The starting design is an 89-residue minibinder that lays three of its strands and their neighboring loops against NimA, a bacterial nitroimidazole reductase. All structures and effects described here come from a computational prediction, and real binding may differ.

Target sequence: MRRKDREMNKEFGLEVIDKSRYGIVSMIDEDNEPYGIPLSIVRDEENLYFHSAMDGRKVKALEKNPNVSVAFIGEVKVPENYTKEELDEIVKDESKAVLLISSVFTTQYESAVVKGKVKLVEDEEEKIKAMRLICEKYTPTKMSYFNMAIKAGLKRTNVYKIEIEEIKAKRKKYDRHGEEMKWGRME

Starting binder sequence: MRIDFRDVTPDTRLFIAFIQIPEAGGYRRVPAYVTLEDNGDGTWTVYIIARYVKEEELPEIRRLMAEKLKEHYPEAKIVNINLEKSASQ

The two are predicted to dock like this:
């Protein structure tokens, strides 16, 4: 895209995936329309896993077209670069109006966008491993109940895998001095 | 070995920590899921699931995690830290 100075490397993108609460999976539905949903997704190496009910719009869409884009969002916050007193002085000088747009009415963010294809996990051992990884990420305090829950529920759920084909990571962030951190700068 | 608690506030109860583990030629950087659970009596239990770690690395990870948790949650009385390896790999 236009702002190459905000691109981050693959390692950064994988970390955004790991710390994200969910991924937005975009797919093409049966009617050839865009369809995007938030899902609880866990990463293991170059694979993403999620589980689903065994029928519904998502299942039908993925059976027809397995190509997906998955967006992950890390930290998002509004920068606080100026005090009220500083803002009151800025608005008195029309030549400084661009500061309002570029540094006040903006957000800091982290994102990763994954391209890949969805596959149904058919191997029972891989299915159990994926379910365990999902539960470790989302319900870590309940893992002592996992084995019983799997015995009761494994046959009632689909588990899907996305092999990561491409990942693009981006960040907009300001340092403690109000300067935008460009070209992967971490300090 | 280093542990990073990035973007963690005193109110955060669920987050990902990153562990830098020395190895030949540099570092291995791996995630750990950290959850603080309120026991209801003024004490807390912490659950840590570390991914891509070796069993022999767990004692040092536990020690460093305890130090980091005390640094970020100085008012919390943590009475138990459960550290486990993930089923990943």
């Amino acid at each position: 895209m236009r702002r190459k100075d905000r691109e981050m490397n693959k390692e950064f993108g994988l970390e955004v995936i790991d710390k994200s609460r969910y991924g937005i999976v975009s797919m093409i539905d049966e009617d050839n329309e865009p369809y995007g949903i938030p899902l609880s997704i866990v990463r293991d190496e170059e694979n993403l896993y999620f589980h689903s009910a065994m029928d519904g719009r998502k299942v039908k869409a993925l059976e027809k077209n397995p190509n997906v884009s998955v967006a992950f969002i890390g930290e998002v916050k509004v920068p606080e670069n100026y005090t009220k007193e500083e803002l009151d002085e800025i608005v008195k000088d029309e030549s400084k109006a661009v500061l309002l747009i570029s540094s006040v009415f903006t957000t800091q963010y982290e994102s990763a966008v994954v391209k890949g294809k969805v596959k149904l996990v058919e191997d029972e051992e891989e299915k159990i491993k994926a379910m365990r990884l999902i539960c470790e990420k989302y319900t870590p305090t309940k893992m002592s109940y996992f084995n019983m829950a799997i015995k009761a529920g494994l046959k009632r759920t689909n588990v899907y895998k996305i092999e990561i084909e491409e990942i693009k990571a981006k960040r907009k962030k300001y340092d403690r001095h109000g300067e935008e951190m460009k070209w992967g700068r971490m300090e | 070995m280093r542990i990073d608690f990035r973007d963690v506030t005193p109110d955060t109860r669920l987050f990902i920590a990153f562990i830098q583990i020395p190895e030949a030629g540099g570092y291995r950087r791996v995630p750990a899921y950290v959850t603080l659970e309120d026991n209801g009596d003024g004490t807390w239990t912490v659950y840590i699931i570390a991914r891509y770690v070796k069993e022999e690395e767990l004692p040092e990870i536990r020690r460093l995690m305890a130090e980091k948790l005390k640094e970020h949650y100085p008012e919390a009385k943590i009475v138990n830290i459960n550290l486990e390896k993930s089923a990943s790999q």

On one side, the binder's Ile16, Phe18 and Arg29 meet a target helix bearing Glu15, Asp18 and Lys19. Binder residues Tyr33, Thr35, Glu37, Tyr47 and Ile49 cover the target from helical Glu136 to loop residue Thr141. The binder's Arg51 and Tyr52 reach target residues Arg43 to Glu45, while its tail rests against the target's Arg132 and Glu136. Each trial alters the best design so far, called the parent sequence.

Trial 1 makes the substitution T35G in the third strand, for a large predicted gain. Threonine sits against the target's Thr141, whereas glycine only grazes Pro140 and Thr141. Elsewhere, binder Leu14 picks up contact with Pro140 and a backbone hydrogen bond to target Arg21, and binder Asp7 loses its salt bridge to target Lys19. Removing the side chain may let the sheet settle more comfortably against the target loop. T35G enters the parent sequence.

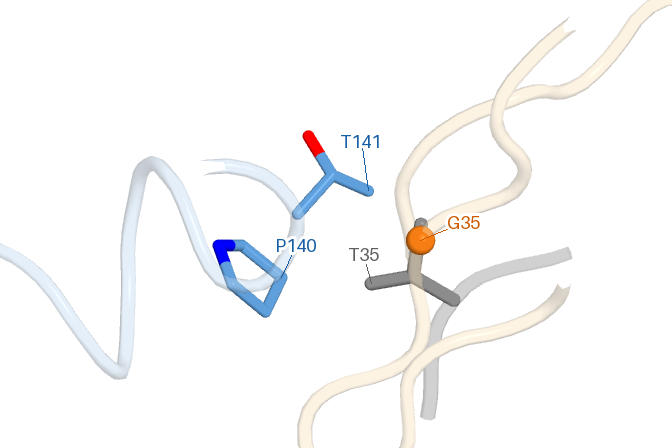
T35G beside Pro140 and Thr141, with the old side chain in gray, the new residue in orange and target residues in blue. Each close-up shows one of several predicted models, with close polar atoms joined by dashes; the text follows the consensus of the predictions, so the two can differ.

Trial 2 combines I19L with G35S, and predicted affinity decreases sharply. Binder position 19, in the second strand, has no lasting contact with the target as either residue. Serine at 35 still just brushes the target's Pro140 and Thr141, but binder Leu14 loses its hydrogen bond to target Arg21. Even a small side chain at 35 may shift the sheet, though I19L could also be disturbing the binder's fold. Neither is kept.

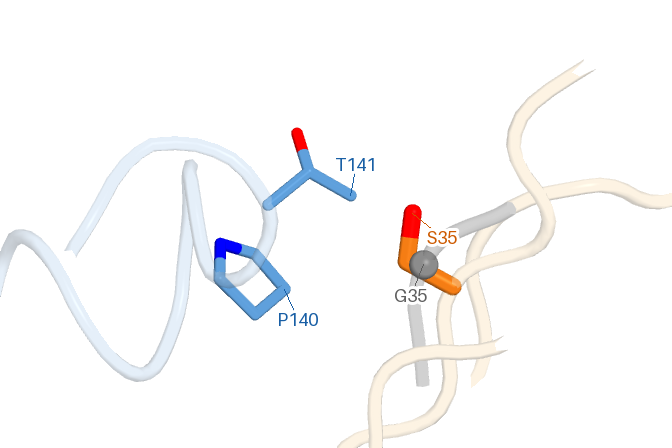
G35S, with the target's Pro140 and Thr141.

In trial 3, A87M in the binder's tail leaves computed binding about the same. Like alanine, methionine lies against target Arg132 and hydrogen-bonds through its backbone to target Glu136. The longer side chain finds no new partner, and alanine stays.

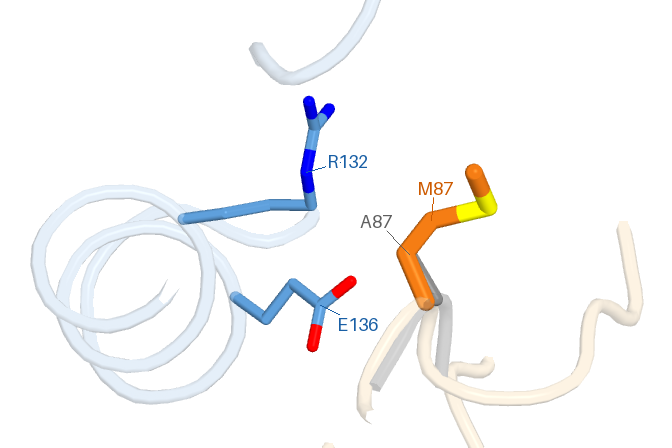
A87M near target residues Arg132 and Glu136.

Trial 4 pairs F15W with S88W, with no appreciable change in predicted affinity. In the second strand, tryptophan gives up the faint contact that binder Phe15 has with target Arg21. In the tail, tryptophan adds the target's Arg132 to the Lys129 and Leu133 that serine already touches. Covering more of that helix brings no net benefit in this pairing, so the parent sequence stands.

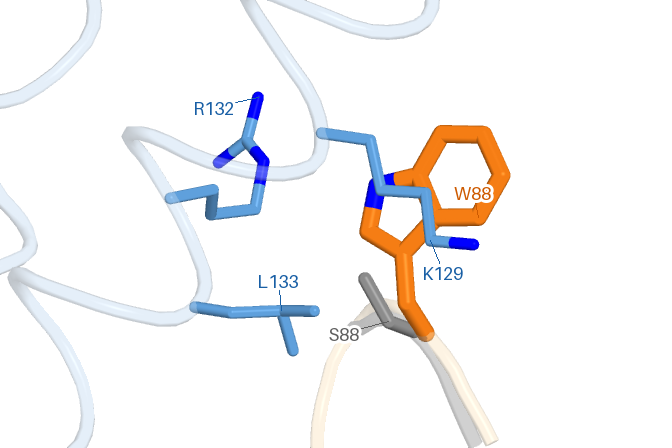
S88W alongside the target's Lys129, Arg132 and Leu133.

Trial 5, L36R in the third strand, is expected neither to help nor to hurt. Both side chains are at the very edge of contact with target Thr141. A few contacts appear elsewhere, including binder Leu14 against target Tyr138, but the new charge forms no salt bridge across the interface. Leucine is retained.

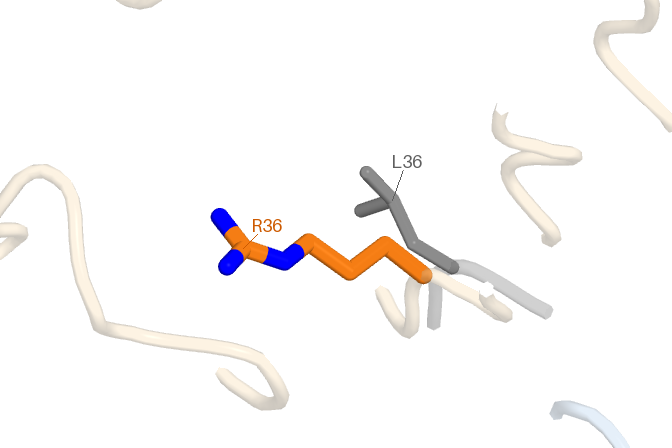
L36R, with no target residue near enough to be drawn.

Trial 6 introduces E37I and S88V, and computed binding holds steady. On the third strand, isoleucine meets target Thr141 more fully than glutamate does, while valine in the tail adds contact with target Arg132. These peripheral, largely polar surfaces may offer little reward for extra hydrophobic bulk. The pair is set aside.

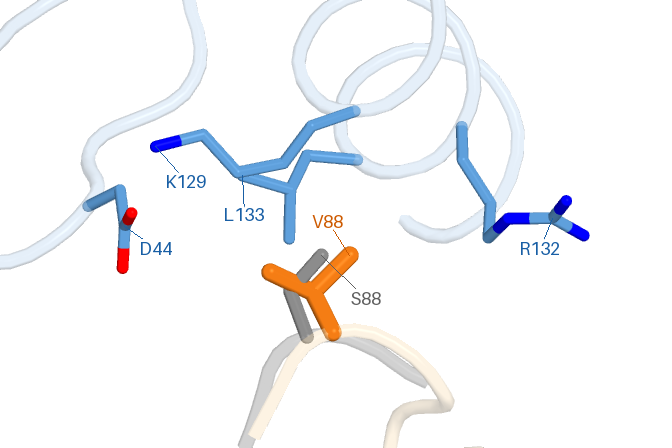
S88V among target residues Asp44, Lys129, Arg132 and Leu133.

With D41G in trial 7, predicted affinity is essentially unchanged. This binder loop position makes no consistent contact with the target before or after, which probably explains why losing the charge matters so little. Aspartate remains.

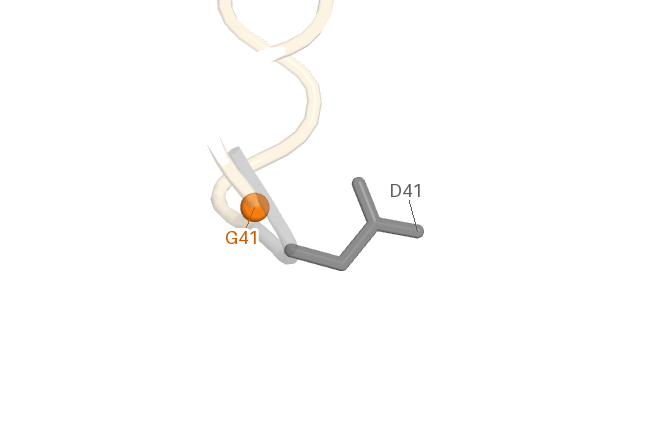
D41G, with no target residue within drawing range.

Trial 8 tests L14F in the second strand, and the prediction is neutral. Phenylalanine reproduces leucine's contact with target Pro140 and its backbone hydrogen bond to target Arg21. Either hydrophobic side chain seems able to cover the proline ring, and the parent sequence keeps leucine.

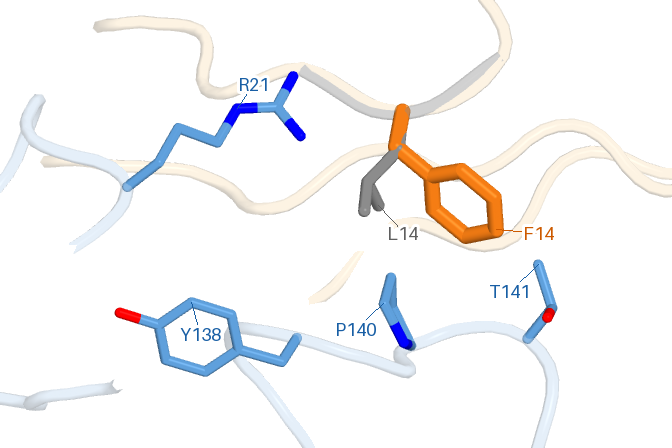
L14F with the target's Arg21, Tyr138, Pro140 and Thr141.

Trial 9 makes R51V and Y52N together, which is expected to reduce affinity greatly. In the parent sequence, Arg51 on the fourth strand forms a salt bridge with target Asp44 and a hydrogen bond to the backbone of target Arg43. Binder Tyr52, in the following loop, skims the same stretch. The variant cannot be placed reliably on the target, so its contacts are unknown. Valine can supply neither of arginine's side-chain bonds, a plausible cause, but this trial cannot separate the substitutions. Both are dropped.

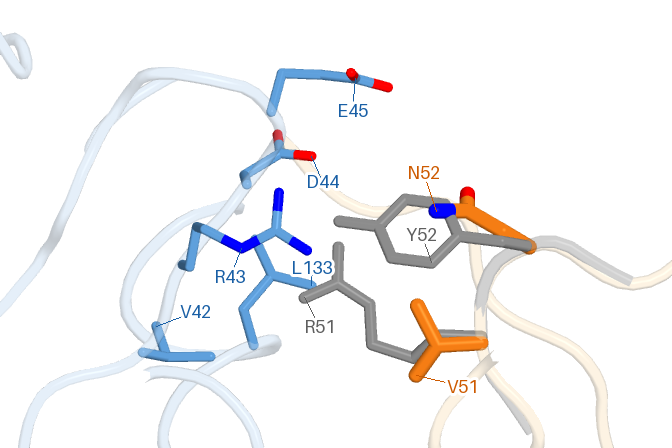
R51V and Y52N laid onto the parent's pose, near target residues Val42, Arg43, Asp44, Glu45 and Leu133.

Trial 10 makes R51Q alone, and computed binding goes down steeply. Again no dependable binding arrangement emerges, this time with the binder's Tyr52 intact. Glutamine can donate hydrogen bonds, but it is shorter than arginine and uncharged. This suggests that the site at target Arg43 and Asp44 needs arginine's reach, its charge or both. Arginine stays.

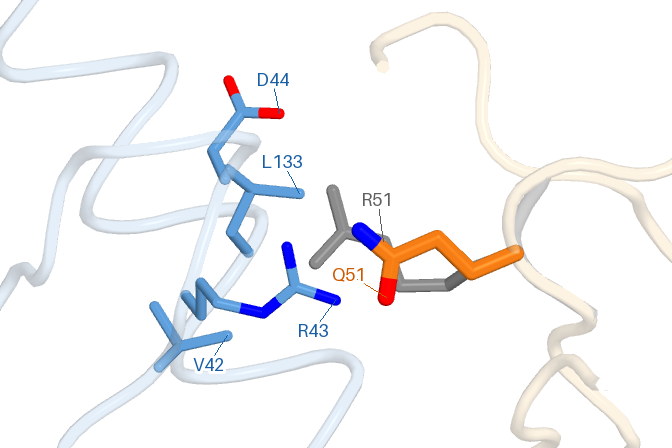
R51Q superimposed on the parent's pose, with the target's Val42, Arg43, Asp44 and Leu133.

In trial 11, I49L on the fourth strand gives a predicted loss. Leucine touches the same target residues as isoleucine, Glu136 and Pro140, so the contacts do not explain the result. Isoleucine's stronger preference for strands might contribute. The substitution is not carried forward.

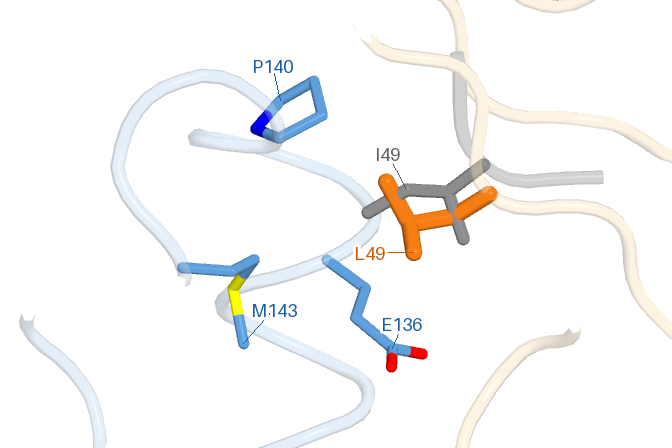
I49L facing target residues Glu136, Pro140 and Met143.

Trial 12 combines G35L and E37V, and is expected to hurt badly. The parent's Gly35 and Glu37 make only glancing contact with the target loop around Thr141, and the variant's placement is too uncertain to interpret. Leucine may crowd that loop, in keeping with the poorer predictions for designs with threonine or serine at 35, although a role for E37V cannot be excluded. The parent sequence is unchanged.

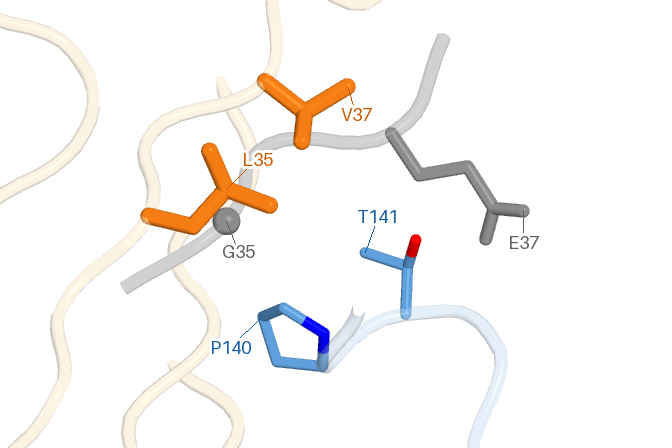
G35L and E37V by the target's Pro140 and Thr141.

Trial 13 places R6P in a binder loop, and predicted affinity increases. Arginine forms salt bridges with the target's Glu75 and Glu110 but also lies near its positively charged Lys19. Proline has no persistent target contact. Relief of that repulsion, or a stiffer loop, may outweigh the lost salt bridges. The hydrogen bond from binder Leu14 to target Arg21 also disappears, so it seems dispensable. R6P joins T35G in the parent sequence.

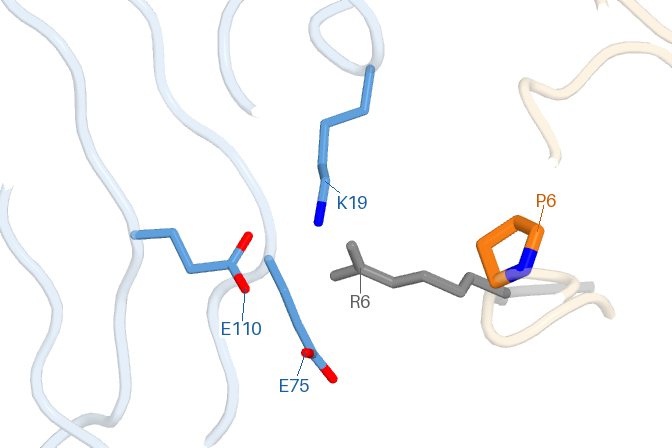
R6P with target residues Lys19, Glu75 and Glu110.

Trial 14 brings in I16T and I49Y, a pair expected to enhance affinity. On the second strand, Ile16 simply leans on target Lys19. Threonine touches both Asp18 and Lys19, and hydrogen-bonds to the target's Asp18 backbone and to its Arg21. On the fourth strand, tyrosine preserves the contacts with target Glu136 and Pro140 and extends to Met143. A better polar match at 16 and wider coverage at 49 could each contribute, but neither is tested alone. Both are carried forward.

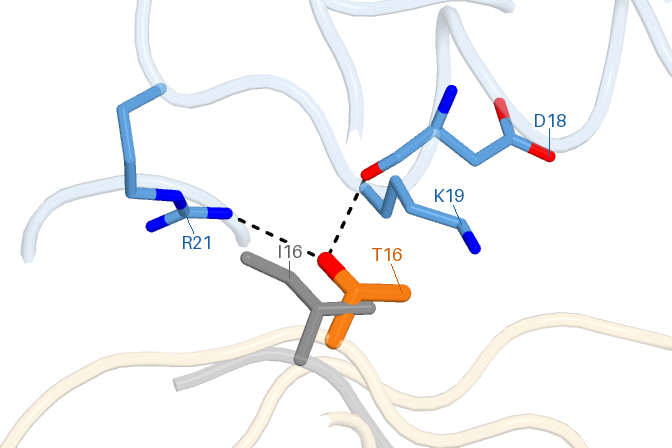
I16T next to the target's Asp18, Lys19 and Arg21.

Trial 15 makes the loop substitution D7Y, and computed binding barely moves. Aspartate has a salt bridge to target Lys77 but presses against the similarly charged target Glu75. Tyrosine keeps only the backbone hydrogen bond to Glu75. Losing an attraction and a repulsion together may roughly cancel out, and aspartate is kept.

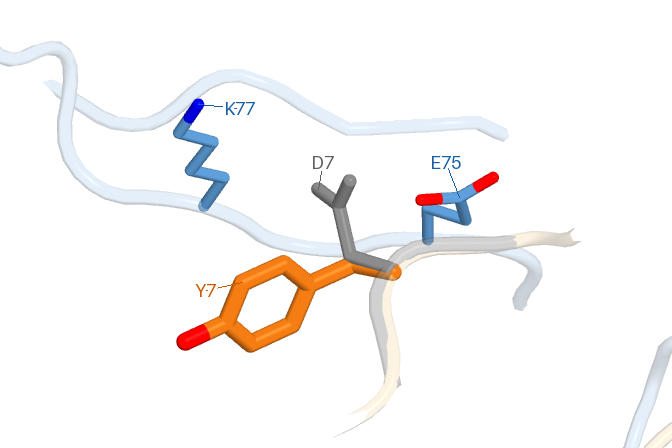
D7Y near target residues Glu75 and Lys77.

The best design overall is the one from trial 14. It carries R6P, I16T, T35G and I49Y, has a confidently modelled interface, and shows a large predicted gain over the start.

Final binder sequence: MRIDFPDVTPDTRLFTAFIQIPEAGGYRRVPAYVGLEDNGDGTWTVYIYARYVKEEELPEIRRLMAEKLKEHYPEAKIVNINLEKSASQ

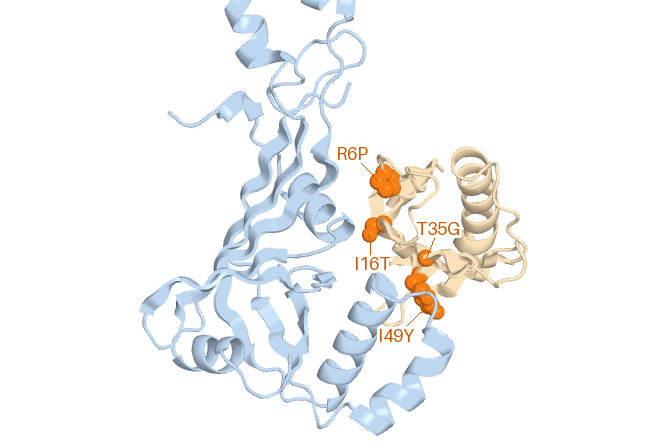
The whole final complex, with the target in pale blue, the binder in pale orange and side chains that differ from the start as orange spheres.

For this target, the predictions most clearly favor arginine at binder position 51, reaching the target's Asp44 and Arg43 backbone, and glycine at 35, opposite its Pro140 and Thr141. Around that glycine, binder Leu14, Tyr33, Tyr47 and Tyr49 cover the target loop and the adjoining helix with hydrophobic and aromatic surface, and phenylalanine serves about equally well at 14. Tyrosine at 49 is favored together with a small, hydrogen-bonding threonine at 16. Nearby, binder Phe18 and Arg29 meet the target's Glu15 helix, while proline is preferred over arginine at binder position 6.

Extra bulk at binder positions 87 and 88 brings no predicted benefit in the variants tried. The predictions argue against shorter, neutral residues at 51, leucine at 49 and, most likely, any side chain at 35.